# Nanobody substitutions against a YnfU family zinc-binding protein

The target was a YnfU family zinc-binding protein from the Brucella/Ochrobactrum group. Its site combined short strands and neighbouring loops with a helix face that mixed hydrophobic and basic side chains.

Target sequence: MFEKQIIGVTCPKCGSQIEQTIAWLKSNDKVICPGCGTDFTINSERLSAGLKKAEEAFSKLRKSREL

Starting nanobody (VHH): EVQLVESGGGLVQPGGSLRLSCAASGRGYTILFMAWYRQAPGKGRELVAGILLFGITGYADSVKGRFTISRDNAKNTLYLQMNSLRPEDTAVYYCVADAVDLVKIPGDDDDDFDYWGQGTLVTVSS

Predicted complex (target, then binder):
Amino acid sequence: MFEKQIIGVTCPKCGSQIEQTIAWLKSNDKVICPGCGTDFTINSERLSAGLKKAEEAFSKLRKSREL
Amino acid sequence: EVQLVESGGGLVQPGGSLRLSCAASGRGYTILFMAWYRQAPGKGRELVAGILLFGITGYADSVKGRFTISRDNAKNTLYLQMNSLRPEDTAVYYCVADAVDLVKIPGDDDDDFDYWGQGTLVTVSS
């Protein structure tokens, strides 16, 4: 449910924030920093795992509220 | 690494209000979820309120309608506004962040971590 949301990724070389949708980050392994031109690889598996963990924690709150 | 520093705890009378703050700092990590947990004397940690990176909030039934979680993205600071406080709200309150390092670096550790602050004590007592 997060695919259209925009998050920032910090360029490992220059520190610029690169704003992209979660869907784009899951679909693309390589990112070229628009600020400095360096390329780097997105850990899409870590992104997916982190989102699942966050969703599980949040669902405990939502589930409690719905009941 | 992410560092979380809580503040705003203290002694307050029943019916009173407090606002907790959690300043998050660190580089190279993306915070996906932040939350407040609490631990009352002799009890386990209880999830109180959470906020997703995108602003969606949730609350435990015990605090619904009395507590409001929010985040200032410009200051990277998490807040918990606690109103209508009751003695059973007495606990150490912990700020928690679910953070990931999204950039692959050759030879880097692929660890994801939950980061916890040291806690701030809230005492609600007449």

Numbering ran sequentially along each chain and followed no antibody scheme. At the start, the binder's CDR1 lay against the helix, CDR2 reached the target's N-terminal segment and Phe58, and CDR3 ran from the strands to target Arg46 and Lys53. Every structure here was a prediction, and every outcome was inferred from those predictions without measurement.

## CDR1, CDR2 and the target helix

Step 1 combined F33L and D110Y. Binder Phe33 had rested against target Ala54, Ala57 and Phe58, and the backbone of binder Asp110 had hydrogen-bonded to target Arg46. The modelled interaction was about the same, so the starting design stayed. Leu33 reached only Ala54 and Tyr110 found no stable partner; the contacts did not explain why those losses cost so little.

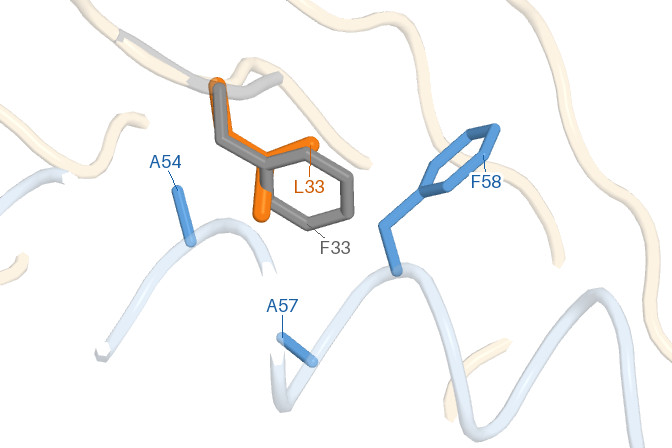
F33L beside target Ala54, Ala57 and Phe58, with the old side chain gray, the new one orange and target residues blue. These views use one predicted model apiece and draw its polar contacts as dashes; only those that persist from model to model count as bonds in the text.

Step 2 made L52V in CDR2, where the leucine had touched target Phe2 and Phe58. The variant performed much like the start in silico and was set aside. Valine still met both rings, although binder Phe54 lost target Ile7, so a shorter aliphatic side chain seemed sufficient.

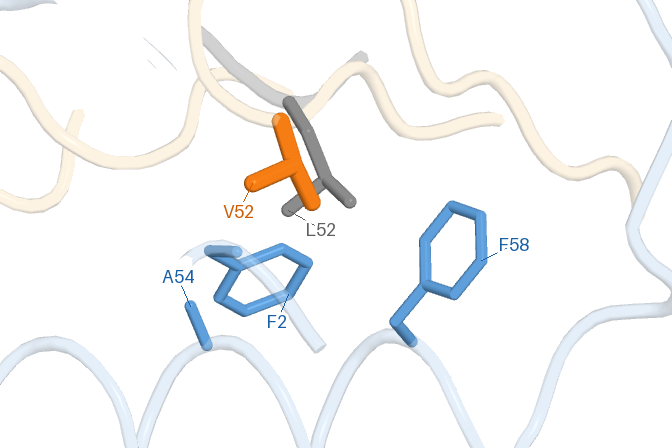
L52V with target Phe2, Ala54 and Phe58.

In step 3, T30I replaced a CDR1 threonine that had hydrogen-bonded to the backbone of target Gly8. Predicted binding hardly moved, and threonine was retained. Ile30 leaned on target Ile7 instead, while the bond from binder Asp110 to target Arg46 disappeared. Hydrophobic contact may have roughly offset the polar losses.

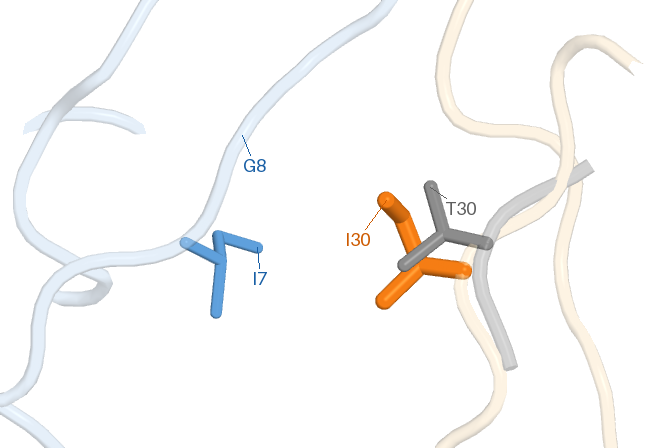
T30I next to target Ile7 and Gly8.

## The base of CDR3 and target Lys53

Step 4 introduced D114W at a binder aspartate that had formed a salt bridge with target Lys53. The modelled interaction got stronger, and this became the best design so far. Trp114 lay against target Ala57 and binder Thr30 gained target Ile7, while binder Asp98 lost Lys53 and Asp110 lost its bond to target Arg46. An exposed salt bridge often contributes little, and this edge of the interface may have preferred an uncharged aromatic residue.

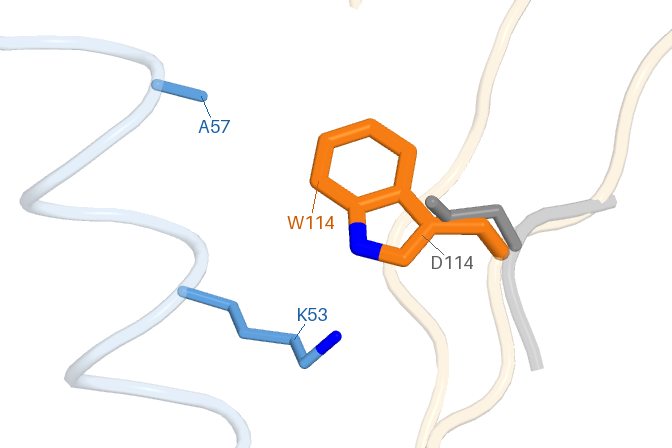
D114W near target Lys53 and Ala57.

Step 5 added D98L, replacing a binder aspartate that now hydrogen-bonded to the backbone of target Ala54. It outperformed the best design so far in silico and was carried forward. Leu98 nestled against target Lys53 and Ala54; binder Leu52 also reached Ala54, and binder Thr57 formed backbone hydrogen bonds with target Ser64. Leucine probably suited the alanine methyl and the lysine's hydrocarbon stem, without the cost of stripping water from a carboxylate.

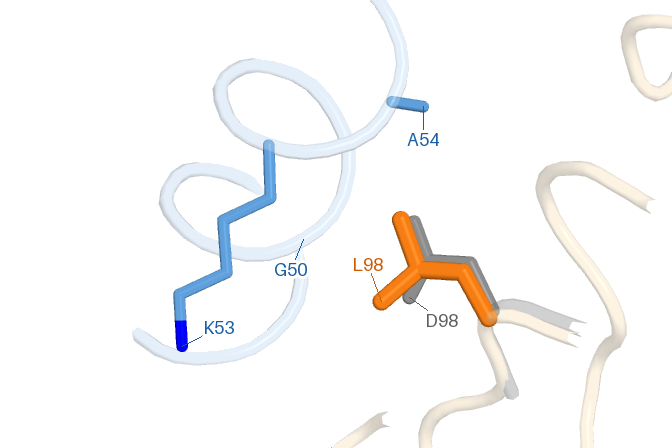
D98L facing target Gly50, Lys53 and Ala54.

## The two ends of the helix

Step 6 tested G50L, at a CDR2 glycine that had only grazed target Phe58 and Leu61. The modelled interaction became far weaker, and the substitution was dropped. Leu50 contacted target Ala57, Phe58 and Leu61, but binder Phe33 lost Phe58 and binder Thr57 lost its bonds to target Ser64. The glycine had likely left room for the helix to settle, so added bulk disturbed the surrounding fit.

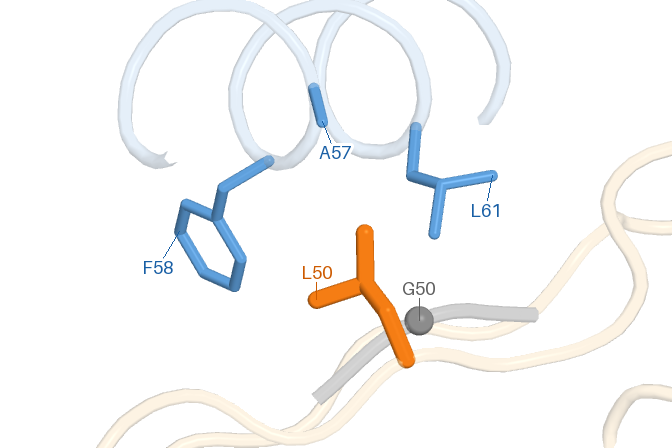
G50L with target Ala57, Phe58 and Leu61.

Step 7 made D101Q in CDR3, where the aspartate's backbone had hydrogen-bonded to target Arg46. The result was a stronger modelled interaction and a new best design so far. Gln101 merely brushed target Asn43, but binder Leu98 gained target Gly50, binder Leu102 gained target Ile42, and binder Asp110 recovered its bond to Arg46. The binder also lost hydrogen bonds from Thr30 and Thr57 and a salt bridge from Asp108 to Arg46. Removing a charge from this acidic loop may have helped it settle, though the mixed changes left the cause uncertain.

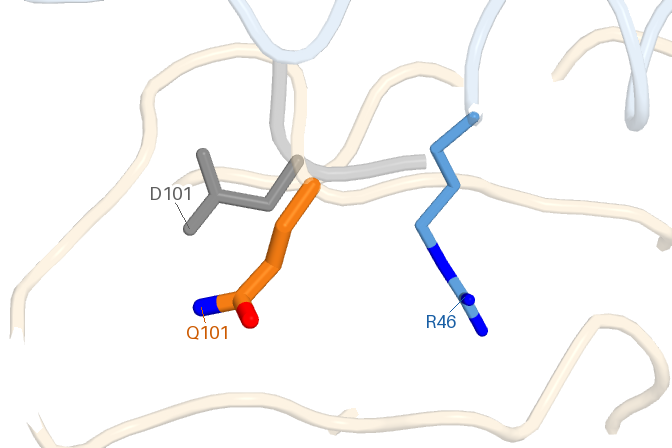
D101Q beside target Arg46.

Step 8 paired D112E with F113L. The backbone of binder Asp112 had bonded to target Arg46, and binder Phe113 had covered target Arg46, Ala49, Gly50 and Lys53. In silico the pair was level with the best design so far, and it was not kept. Glu112 had no lasting contact, Leu113 held only Arg46, and binder Leu102 lost target Ile42. The unchanged outcome was not evident from these contacts.

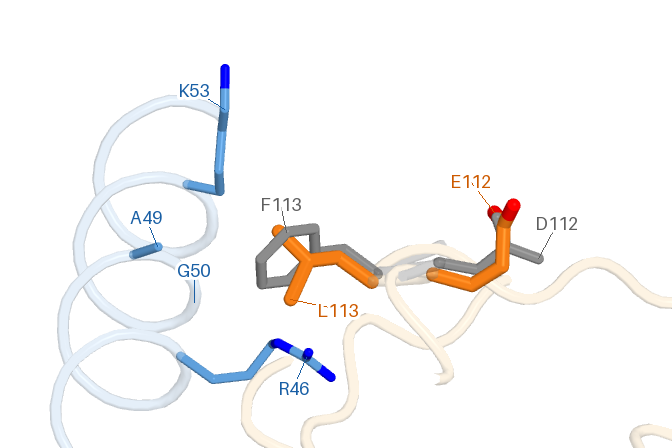
D112E and F113L with target Arg46, Ala49, Gly50 and Lys53.

## CDR2 and the target's terminal segments

Step 9 brought F54Y and I56V together. Binder Phe54 had touched target Phe2, Gln5, Ile7 and Ile22, while binder Ile56 had touched target Phe2 and Phe58. Predicted binding was essentially unchanged, and neither was adopted. Tyr54 met target Met1, Phe2 and Gln5, Val56 kept Phe58, and binder Leu102 lost target Ile42. These conservative substitutions apparently preserved enough of the packing around the target's aromatic rings.

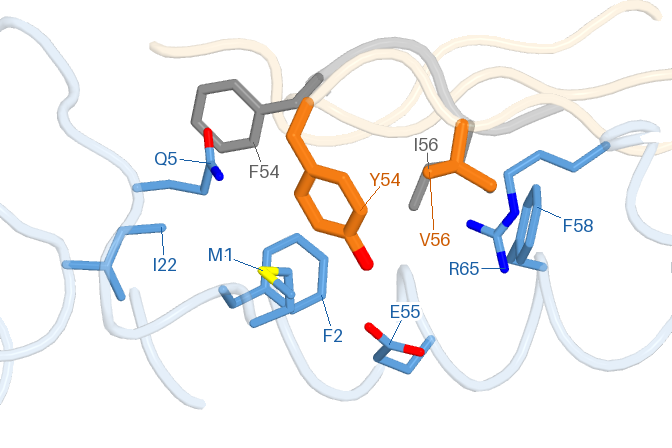
F54Y and I56V among target residues including Met1, Phe2, Gln5, Ile22 and Phe58.

Step 10 combined L53I and F54T. Binder Leu53 had only skimmed target Ile7 and Ile22, whereas Phe54 had lain against both, as well as target Phe2 and Gln5. This variant outperformed the best design so far in silico and replaced it. Ile53 engaged Phe2 and Ile7, Thr54 kept Phe2 and Gln5, and binder Ile56 gained target Lys63. A smaller residue at 54 may have let its branched neighbour move in, but neither substitution was tested alone.

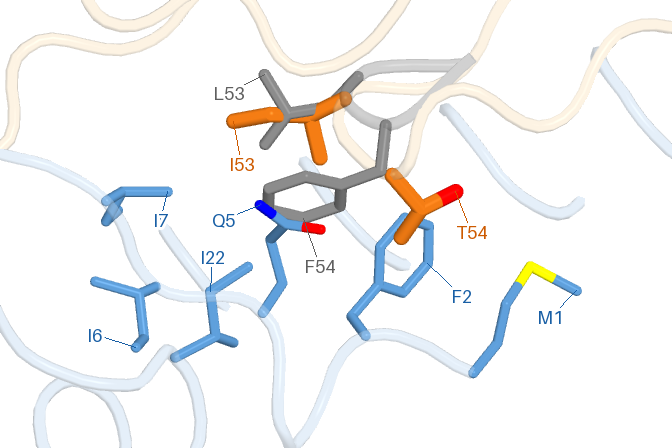
L53I and F54T near target residues including Phe2, Gln5, Ile7 and Ile22.

In step 11, G58L replaced a binder glycine in faint contact with target Phe58, Leu61, Arg62 and Lys63. The variant underperformed in silico, so glycine stayed. Leu58 pressed against target Phe58, Leu61, Arg62 and Arg65, and binder Val100 gained target Leu47. However, binder Leu32 lost that leucine, and binder Phe33 lost target Ala54 and Phe58. As at binder position 50, the new side chain seemed to win local contacts by shifting the helix away from CDR1.

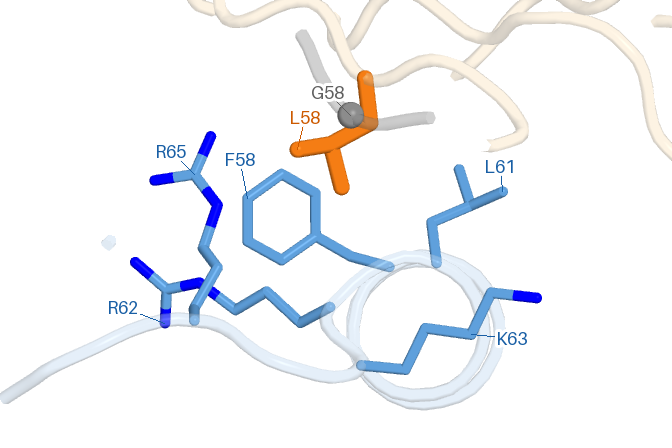
G58L with target Phe58, Leu61, Arg62, Lys63 and Arg65.

Step 12 tested T57K, at a binder threonine that by then only skirted target Phe58, Arg62, Lys63 and Ser64. The modelled interaction held steady, and the best design so far was unchanged. Lys57 just grazed Phe58, suggesting that this side chain contributed little.

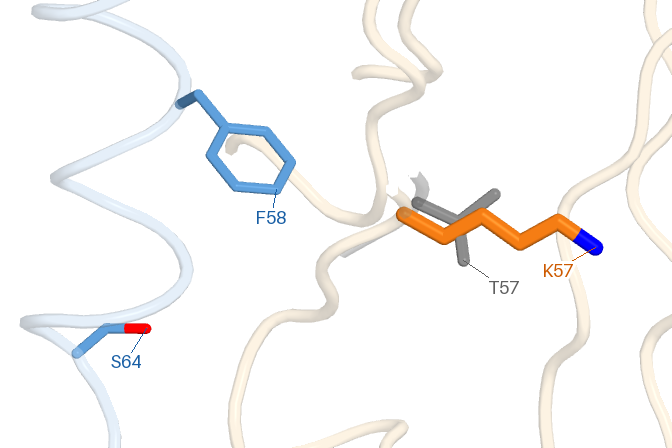
T57K near target Phe58 and Ser64.

Step 13 made I56W, where the binder's isoleucine had contacted target Phe58 and Lys63. No clear difference emerged in silico, and isoleucine remained. Trp56 retained only Phe58, so the larger ring appeared to fit without finding useful additional surface.

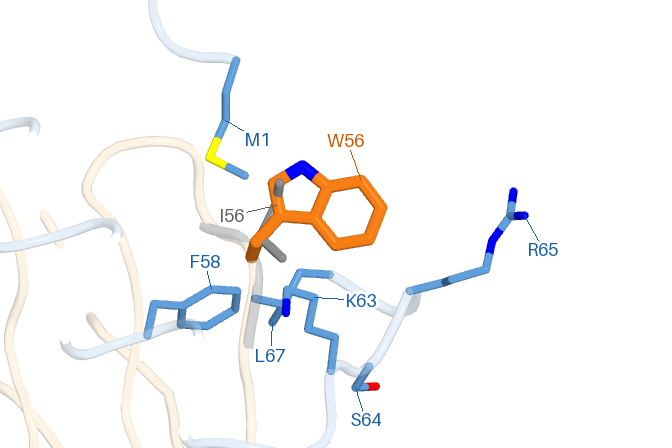
I56W among target residues including Met1, Phe58, Lys63 and Arg65.

## CDR3 and CDR2 around the helix and strands

Step 14 introduced W114F at the binder tryptophan that had rested on target Ala57. The two designs performed comparably in silico, and tryptophan was kept. Phe114 made no persistent target contact, and binder Ile56 lost target Lys63. The Ala57 contact therefore looked dispensable, and the gain in step 4 more likely came from exchanging an acid for an aromatic residue.

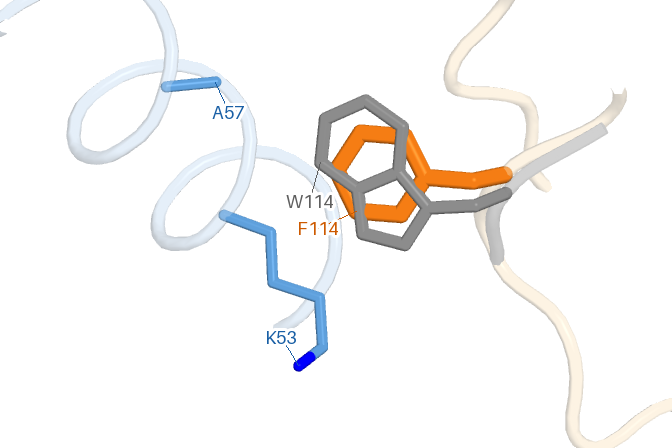
W114F beside target Lys53 and Ala57.

Step 15 tested L102F in CDR3. The leucine had touched target Leu47 and shared a backbone-to-backbone hydrogen bond with target Asn43. The modelled interaction got weaker, and the variant was discarded. Phe102 met target Val9 and Ile42 in place of those partners, while binder Val100 picked up Leu47. The bulkier ring probably pulled the loop's backbone out of alignment with the target.

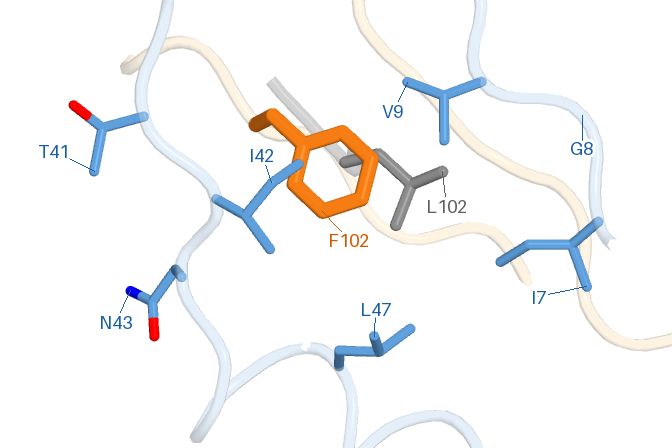
L102F among target residues including Val9, Ile42, Asn43 and Leu47.

In step 16, I56D replaced the binder isoleucine lying against target Phe58 and Lys63. Predicted binding stayed about level, and the substitution was not taken up. Asp56 still touched Phe58, binder Thr57 gained a hydrogen bond to target Ser64, and binder Thr54 lost target Gln5. Tolerance of a charge, as well as of valine and tryptophan, suggested a partly exposed position.

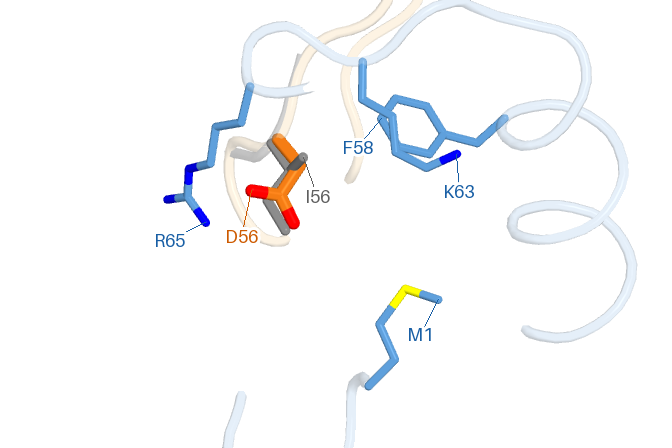
I56D with target Met1, Phe58, Lys63 and Arg65.

## The interface as a whole

The best design overall came from step 10 and carried L53I, F54T, D98L, D101Q and D114W. It far outperformed the start in silico, and its interface was predicted with confidence.

Final sequence: EVQLVESGGGLVQPGGSLRLSCAASGRGYTILFMAWYRQAPGKGRELVAGILITGITGYADSVKGRFTISRDNAKNTLYLQMNSLRPEDTAVYYCVALAVQLVKIPGDDDDDFWYWGQGTLVTVSS

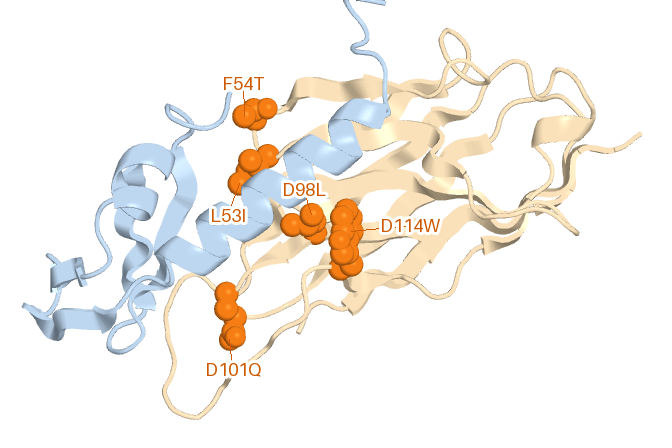
The final complex, with the target pale blue, the binder pale orange and side chains that differ from the start as orange spheres.

The predictions favored a hydrophobic cover for the target helix, supplied by binder Leu32, Phe33, Leu52, Leu98 and Phe113, although some shortening was tolerated at 33, 52 and 113. Near target Lys53, they preferred leucine at binder position 98 and an aromatic residue at 114 over aspartates, despite the apparent charge match. Neutral glutamine likewise fared better than aspartate at 101, while binder Asp111 provided a salt bridge to target Arg46.

Against the target's N-terminal segment, the favored binder pair was Ile53 with a small Thr54. Beside target Thr41 and Asn43, binder Lys104 and Leu102 supplied backbone hydrogen bonds, and binder positions 56 and 57 accepted varied side chains. The predictions chiefly argued against bulk where the fit was already close: they favored leucine over phenylalanine at binder position 102, and glycine over leucine at 58 and, above all, at 50.